# Interface review of a minibinder against a SUKH-4 immunity protein

The starting design was a helical minibinder of 94 residues, set against a SUKH-4 immunity protein from Streptomyces. None of these binders was made or tested; their structures and binding effects were all computed.

Target sequence: MASAPLRAPHAYPTTERMIMSNESIDEESPQFSMTQLHFRESVEDPRVPKYFDVPDEAIGSVYQALDFLEPVTIGAHGEFVKFGSTGLFGSILWDPRTGHVVQSGKSLEHVVLVNTNLERFSLCVRGLIERYPFDADEGGDSWDAAAQDVEDFLRHTDPEAYATEGNLWYELKWDIINGDFS

Starting design: MVTAEKFRELLEEAGLEVSDENVEKIYEFLSLVFGEEFTEELARKFVARPSGESRRRIEAKLLKVAEEQGELVAEEYENLVLSLMRLIARKRKE

The predicted pose of the binder on its target:
């Protein structure tokens, strides 16, 4: 399955990626969809919903929902609910104290804001999918323009999220300019 | 294979500010990714603009490093290489 992007994982064929079916060309493109996640075992925290409605994925390695919600402790930052992954080693989590969506690395030692709430996270994923593939075949200046459009959208949708250097939305601009989605 | 010194020179010529420690780690990792194919020519092309093929090989190697040496080691290499590729993108835009 071709052409894994930076996987954590996931991807499509590059050219070999469109391999499985001729049923619909629209089914070969990413589509925005939501999924409902549950914990494997009940969580005894009244601040924590029993299930989460979250995006299913975003363009392979940008974001993928887990199969189950996972309670996670991140050092001195406290307890979170992991609901997704980003890249090969990153986690996407929900903070019951604030309602924020955050990310952390494999070591679970730091917390970086991604979105101010789940609804805005979902809107960002939707907008990203609607803009894919960012003119992947055009190169150069077209990638720059596609990146600028994405930046403008993200800044409009959740300005606090976009202001956080190093998070997946802020860094996405450079990944598009590099042709990482081509 | 390109030498570490030549790789450092290519980064400097491109105006890419990377600490000496990080240059050494990035060079070490890219040498593992490309092996004997890591020639001066390939290094120049990478520093100018990493290709899709190079990116896929980097990803495959990161998965192997994670399996053999642990995910924390692989994540460190991933962060270093992504930072470099993002610097390259910034320089092209400037």
């Amino acid at each position: 399955m071709a052409s894994a992007p930076l996987r954590a994982p996931h991807a499509y064929p590059t050219t070999e990626r469109m391999i499985m079916s001729n049923e619909s060309i629209d089914e070969e493109s990413p589509q925005f969809s939501m999924t409902q996640l549950h914990f494997r075992e009940s969580v005894e925290d009244p601040r924590v919903p029993k299930y989460f409605d979250v995006p299913d994925e975003a363009i392979g390695s940008v974001y993928q929902a887990l199969d189950f919600l996972e309670p996670v402790t991140i050092g001195a930052h406290g307890e979170f609910v992991k609901f997704g992954s980003t890249g090969l080693f990153g986690s996407i989590l929900w903070d019951p104290r604030t309602g924020h969506v955050v990310q952390s690395g494999k070591s679970l030692e730091h917390v970086v804001l991604v979105n101010t709430n789940l609804e805005r996270f979902s809107l960002c994923v939707r907008g990203l999918i609607e803009r894919y593939p960012f003119d992947a075949d055009e190169g150069g200046d077209s990638w720059d323009a596609a990146a600028q459009d994405v930046e403008d959208f993200l800044r409009h949708t959740d300005p606090e999220a976009y202001a956080t250097e190093g998070n997946l939305w802020y860094e996405l601009k450079w990944d598009i300019i590099n042709g990482d989605f081509s | 294979m390109v030498t570490a010194e030549k790789f450092r020179e290519l980064l400097e010529e491109a105006g890419l500010e990377v600490s000496d420690e990080n240059v050494e780690k990035i060079y070490e990792f890219l040498s593992l990714v490309f092996g004997e194919e890591f020639t001066e020519e390939l290094a120049r092309k990478f520093v100018a603009r990493p290709s899709g093929e190079s990116r896929r090989r980097i990803e495959a190697k990161l998965l192997k490093v994670a399996e053999e040496q642990g995910e924390l080691v692989a994540e460190e290499y991933e962060n270093l290489v992504l930072s470099l590729m993002r610097l390259i993108a910034r320089k092209r835009k400037e």

The binder met the target mainly through helices 4 and 5. At one end, its L62 and L63 lay against target L88, while A66, E71, L72, A74, E75 and E78 gathered around the target loops bearing F89 and K106. At the other, binder R86, R90 and K93 covered target W174, with R86 also forming salt bridges to target E171 and D175. Binder R55 paired with target D180, and R49, in the loop before helix 4, rested on target W143. All substitutions below were in the binder.

## The contact faces of helices 4 and 5

The first mutant combined E59V and R90Q. E59 had touched target P5 and hydrogen-bonded to the backbone of L6, while R90 had lain against target W174. This variant was predicted to bind far worse than the starting design. It could not be placed reliably on the target, so there were no new contacts to show which substitution was responsible.

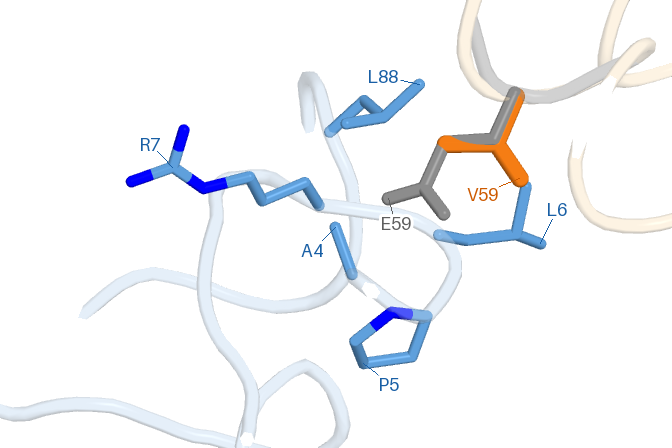
E59V laid onto the earlier pose, with the old side chain in gray, the new one in orange, and target residues including P5, L6 and L88 in blue. Only one of the repeated predictions is pictured each time, with dashes for its possible hydrogen bonds; the text goes by what most predictions agree on, which may be fewer bonds.

E71D and E78D shortened two acidic side chains on helix 5. E71 had touched target F89 and formed a salt bridge with K106, and E78 had contacted target L88 and F89. So edited, the binder was expected to bind about as strongly, and the starting design was retained. The pose shifted, with D71 keeping its contacts and D78 reaching only F89. Preserving the charges may have made the shorter reach tolerable.

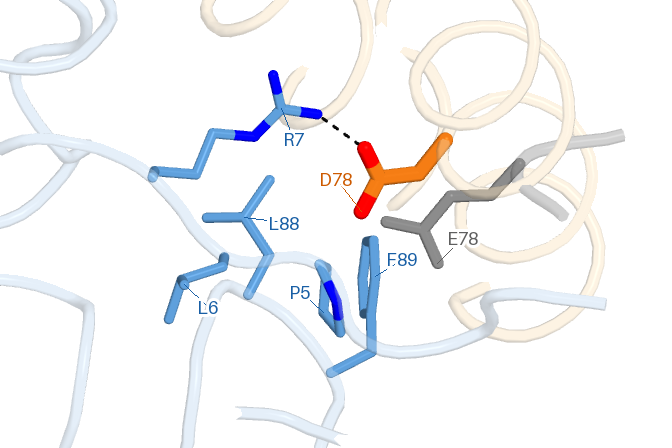
E78D beside target L88 and F89.

R55K and L62M both fell on helix 4. R55 had paired with target D180 and hydrogen-bonded to the backbones of N178 and G179, and L62 had rested on target L88. Together they yielded a looser predicted binder. In a shifted pose, M62 still met L88, and K55 kept the salt bridge and the N178 bond but missed G179. Lysine cannot spread hydrogen bonds as widely as arginine, a plausible cost, although the methionine may have contributed.

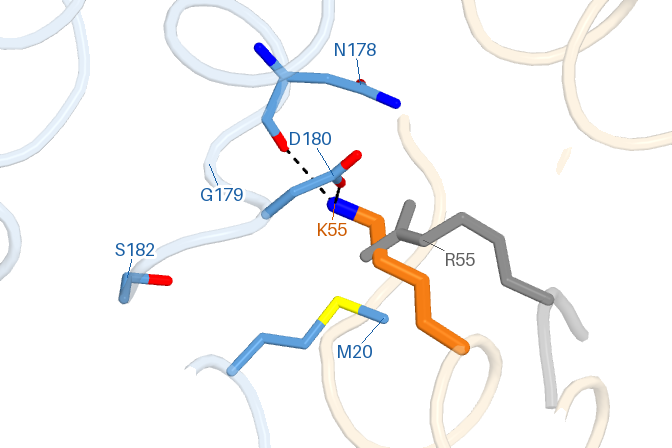
R55K near target N178, G179 and D180.

The next mutant carried E75T and K93E. E75 had fitted against target F89, G105 and K106, bonding to the K106 backbone, while K93 had lain across target W174 and I177. The variant was computed to bind far worse and had no dependable pose. Threonine may have been too short for the backbone bond, or the new glutamate may have been repelled by the acidic surroundings of W174.

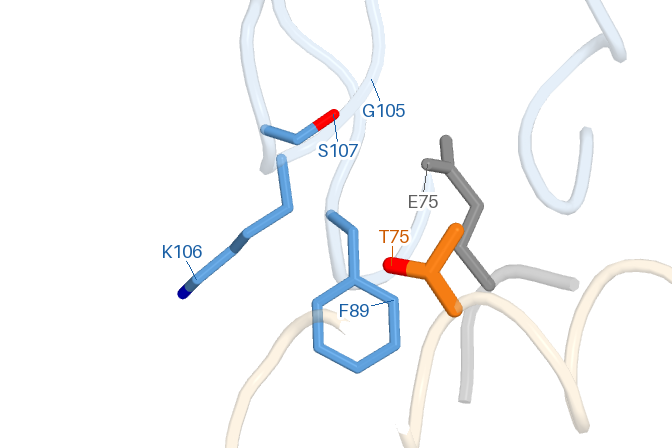
E75T with target F89, G105, K106 and S107.

R90M, on its own, replaced the helix 5 arginine resting on target W174. With this substitution the binder was predicted to bind far less strongly, and no trustworthy placement emerged. Methionine offers length without charge, so the result suggested that a positive group mattered beside the tryptophan ring and its acidic neighbours. That reading also fitted the earlier mutant containing R90Q.

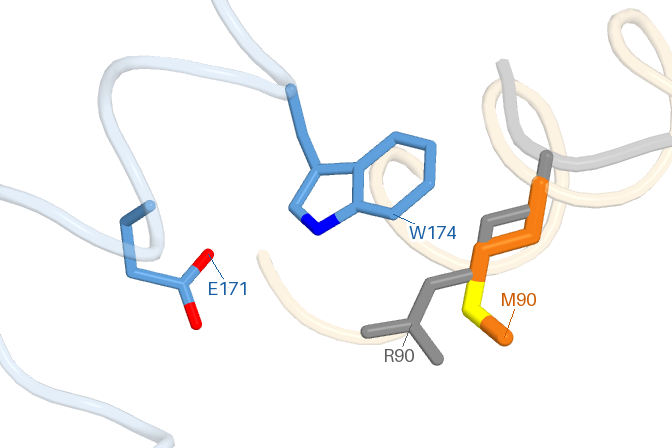
R90M beside target E171 and W174.

## The loop before helix 4 and the neighbouring helices

R49H changed the loop residue that had leaned on target W143. It yielded a far tighter predicted binder, which became the best design so far. The pose shifted, H49 hydrogen-bonded to the backbone of target N178, and binder R56 gained a bond to the backbone of target S182. The benefit may have come from this reseating as much as from histidine itself.

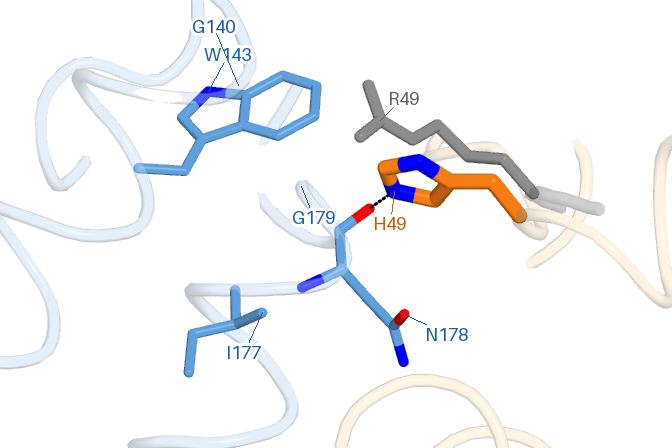
R49H among target G140, W143, I177 and N178.

On that background, L72D and A89Q altered opposite ends of helix 5. L72 had contacted target K106 and S107, and A89 had sat against target W174. The mutant was predicted to bind far worse than the R49H design, and its position on the target was unresolved. Glutamine could have crowded the tryptophan, or aspartate could have forfeited the leucine's nonpolar packing.

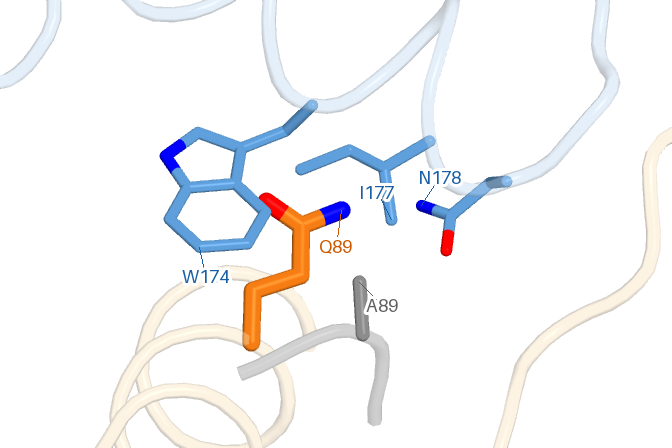
A89Q near target W174, I177 and N178.

E59R and E75Q replaced two glutamates. E59 by then only grazed target S61 and L88, whereas E75 still met target F89, G105 and K106. Edited this way, the binder was expected to bind far less strongly. Q75 kept the same contacts, including the backbone bond, and R59 brushed L88 and D180. Binder R55 gained a bond to the target N178 backbone, but R56 lost its bond to target S182 and K93 lost a salt bridge to target D144. The large change in charge may have disturbed the interface beyond the substituted sites.

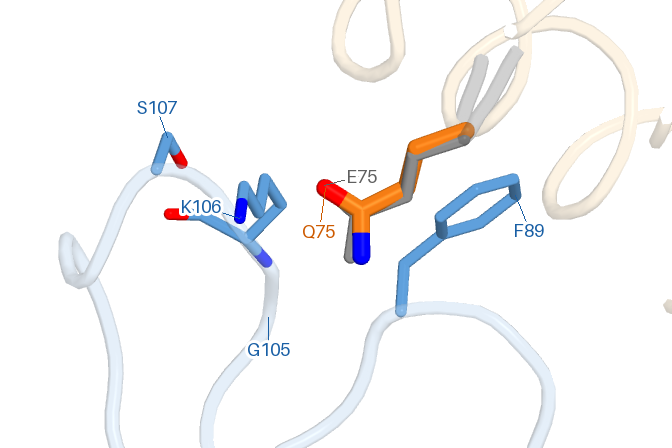
E75Q facing target F89, G105 and K106.

F34Y, in helix 2, and S51G, in the loop, changed residues with no consistent target contact. The pair yielded a tighter predicted binder and was carried forward with R49H as the best design so far. Y34 still made no steady contact, while G51 lightly touched target N178, G179 and D180, and binder G52 gained a backbone-to-backbone hydrogen bond with G179. Glycine's flexibility may have let the loop settle closer, though an indirect effect of Y34 could not be excluded.

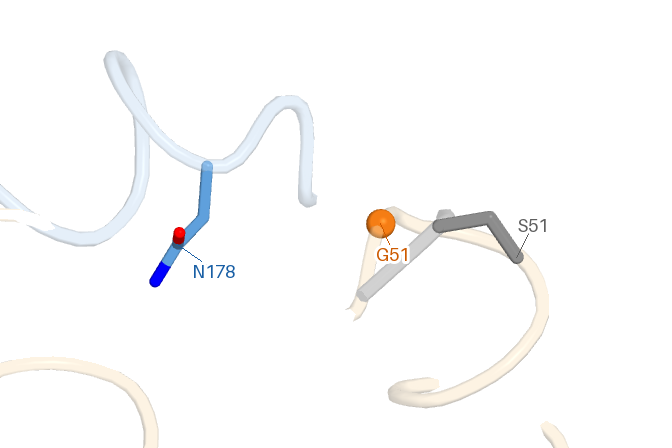
S51G next to target N178.

## Helix 5 and the target loops at F89 and K106

G51L came with E71M. G51 had skimmed target residues N178 to D180, and E71 had touched target F89 while pairing with K106. The variant was modelled to bind worse than the best design so far. M71 kept its packing without the salt bridge, L51 only brushed N178, and binder H49 lost its hold on target W143 and N178. Either added bulk in the loop or the missing charge could have accounted for the decline.

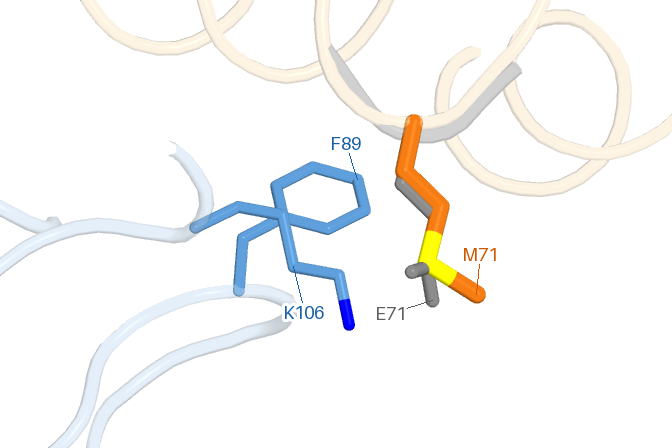
E71M beside target F89 and K106.

E71F and E75D changed both glutamates that met target K106, one through a salt bridge and the other through its backbone; each had also touched F89. With these substitutions, binding was predicted to weaken. F71 contacted only K106, and D75 touched F89 and K106 without the hydrogen bond. A new bond from binder E59 to target S61 apparently did not make up for losing both polar links to K106.

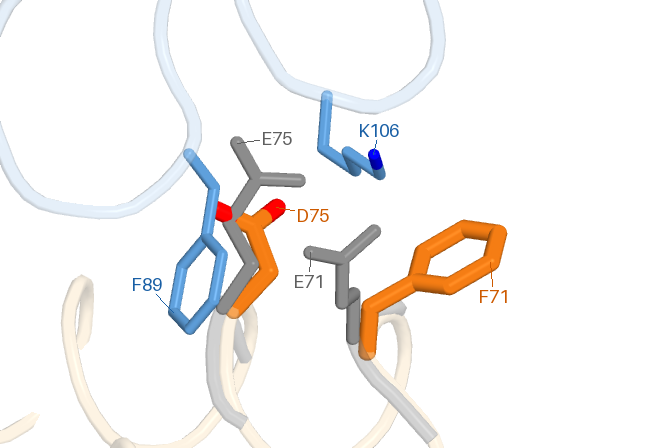
E75D and E71F with target F89 and K106, the old binder laid onto the new pose.

In the mutant with E78N and R92K, the old glutamate had rested on target F89, and the old arginine had hydrogen-bonded to target N178 and the I177 backbone. The pair yielded a predicted binder roughly equivalent to the best design so far and was not kept. N78 still met F89, but K92 only grazed N178. Binder H49 also lost its bond to target N178, R55 its salt bridge to target D175, and A66 its contact with F89. The contacts did not explain why these losses cost so little.

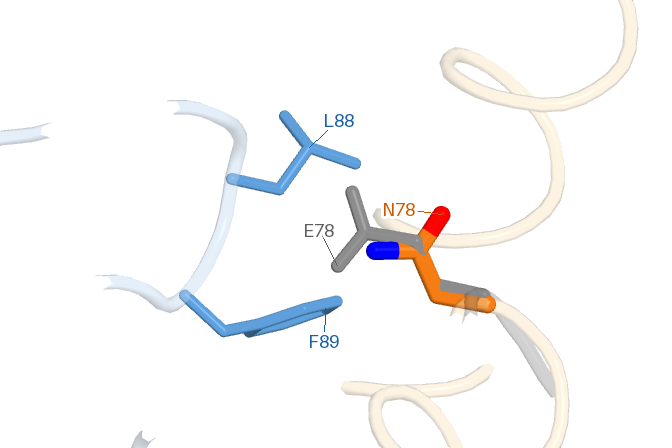
E78N near target L88 and F89.

## Along helix 5, from target F89 to W174

A74R and A89G replaced alanines that had sat against target F89 and W174, respectively. This variant was computed to bind far worse, with no reliable pose to inspect. A methyl group probably suited these close approaches to aromatic rings: arginine may have been too large, while glycine would remove packing and could loosen the helix.

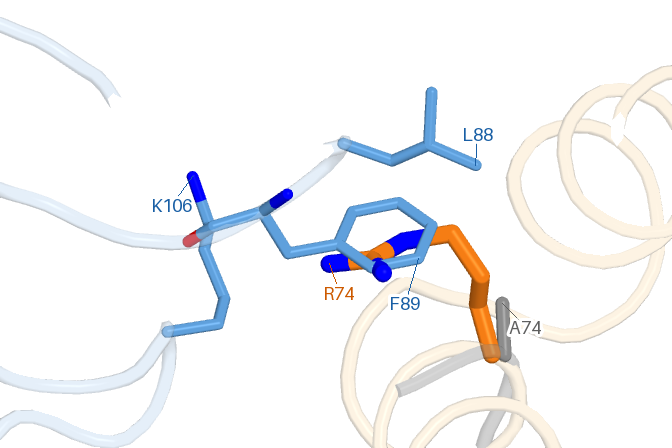
A74R laid onto the earlier pose, near target L88, F89 and K106.

A89G was then paired with M85I. The backbone of M85 had hydrogen-bonded to target N178, and A89 had touched target W174. So changed, the binder was expected to bind less strongly. I85 kept the bond and packed against N178, and G89 bonded to N178 through its backbone but no longer touched W174. Binder R92 gained a salt bridge with target D144, while H49 lost its N178 bond and K93 left target I177. The new polar contacts seemingly did not repay what was lost.

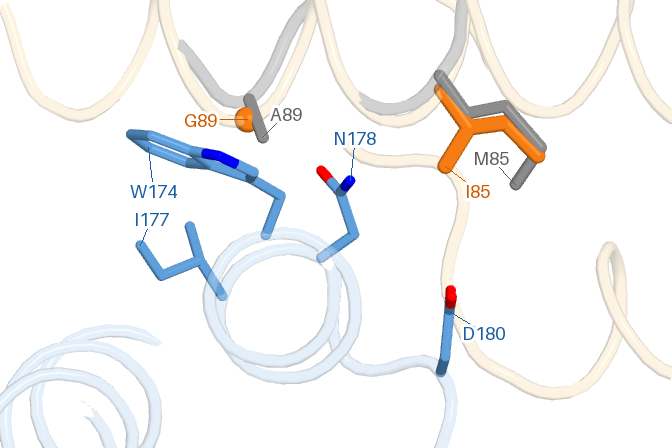
A89G and M85I with target W174, I177, N178 and D180.

R56E and M85Q altered two hydrogen-bonding residues: R56, on helix 4, had reached the backbone of target S182, and M85 had bonded to target N178. The substitutions yielded a looser binder in the prediction. E56 had no lasting contact and Q85 only brushed N178 and D180, although binder R90 gained a salt bridge with target E171. Losing the two bonds was a likely cause, perhaps compounded by a new negative charge near the target's acidic end.

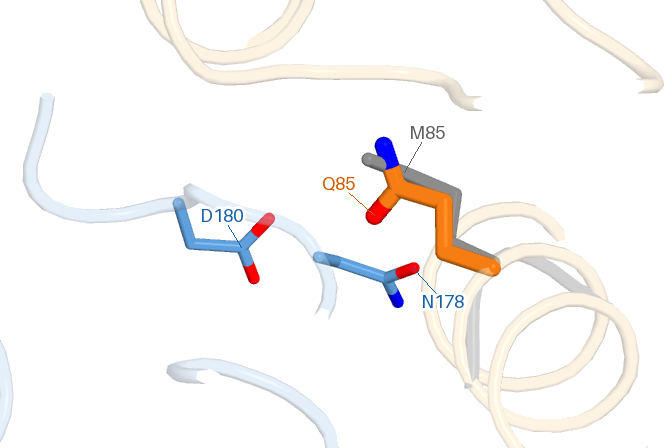
M85Q beside target N178 and D180.

The next mutant carried L72Y and E78I. L72 had lain against target K106 and S107, and E78 against target F89. It was predicted to bind worse. Both new side chains kept those partners, and binder E59 lost contact with target L88, which offered little explanation. Since the mutants with aspartate or asparagine at position 78 had held level, a polar residue might have been preferred there, but the bulky tyrosine could equally have been responsible.

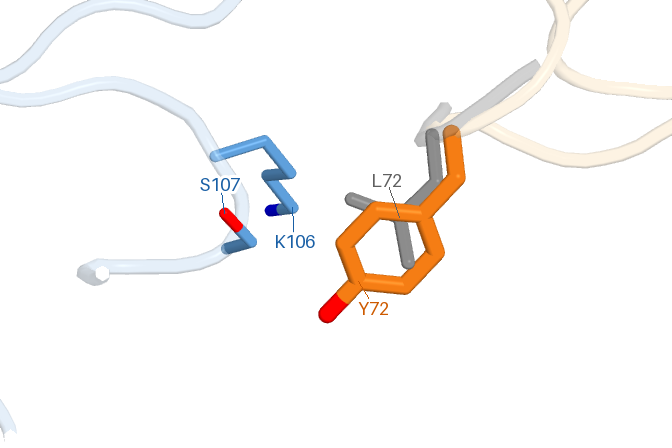
L72Y against target K106 and S107.

## The acidic surface around target W143 and W174

H49R and R57K restored the original loop arginine and changed a helix 4 residue that had no steady target contact. H49 had touched target W143 and N178 and bonded to the N178 backbone. With both substitutions the binder was predicted to bind more strongly, and it became the best design so far. R49 packed against target G140, W143 and N178, formed a salt bridge with D144 and bonded to the I177 backbone, a bond that binder R92 lost. Binder P50 gained contact with N178, while K57 made no consistent contact. Arginine did much more here than in the starting design, possibly because G51 let the loop present it differently, although the contribution of K57 was not isolated.

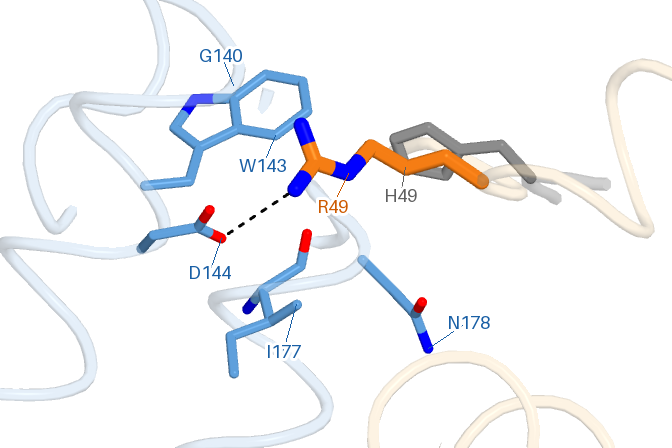
H49R among target G140, W143, D144, I177 and N178.

E59S and R86I were applied to that design. E59 had contacted target L88, and R86 had lain against target E171 and W174, with salt bridges to E171 and D175. They yielded a far looser predicted binder. S59 scarcely reached L88 and I86 kept only W174, while binder R90 gained a hydrogen bond to target Y170. The lost salt bridges were the most evident explanation, but every mutant that changed E59 had fared far worse, so that position may have shared the cost.

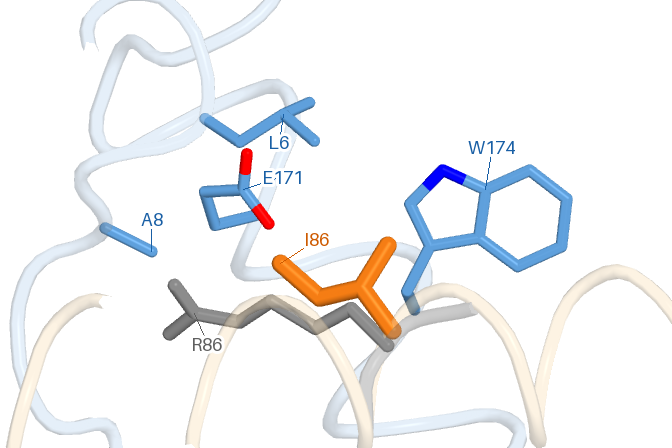
R86I near target E171 and W174, the old binder laid onto the new pose.

## The whole interface

The best design overall carried F34Y, S51G and R57K, with position 49 back at arginine. It was predicted to bind far better than the starting design, and its interface was modelled with confidence.

Final design: MVTAEKFRELLEEAGLEVSDENVEKIYEFLSLVYGEEFTEELARKFVARPGGESRRKIEAKLLKVAEEQGELVAEEYENLVLSLMRLIARKRKE

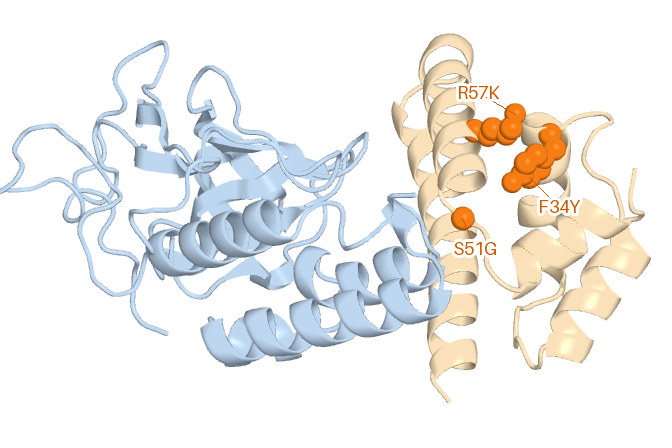
The final complex, with the target in pale blue, the binder in pale orange, and the side chains that differ from the start as orange spheres.

Around target W143 and N178, the predictions favored a closely seated binder loop. Glycines at 51 and 52 bonded backbone to backbone with target N178 and G179, and arginine at 49 reached both W143 and D144, although histidine had been better in the starting background. On helix 4, they favored arginines at 55 and 56, facing target D175, D180 and S182.

Around target W174, they favored long, positive side chains at binder positions 86, 90 and 93, with methionine at 85 and alanine at 89. The evidence was most direct for R90; the rest came from paired substitutions. At the other end, the favored binder kept leucines at 62 and 63 against target L88, alanines at 66 and 74 against F89, and an acid at 71, leucine at 72 and glutamate at 75 around K106. Position 78 appeared to accept smaller polar residues.

The predictions argued against removing or reversing positive charge near the target's acidic surface, giving up the polar links to target K106, adding bulk at binder position 51, or resizing the alanines at 74 and 89. They also advised caution in replacing binder E59, however modest its contacts looked.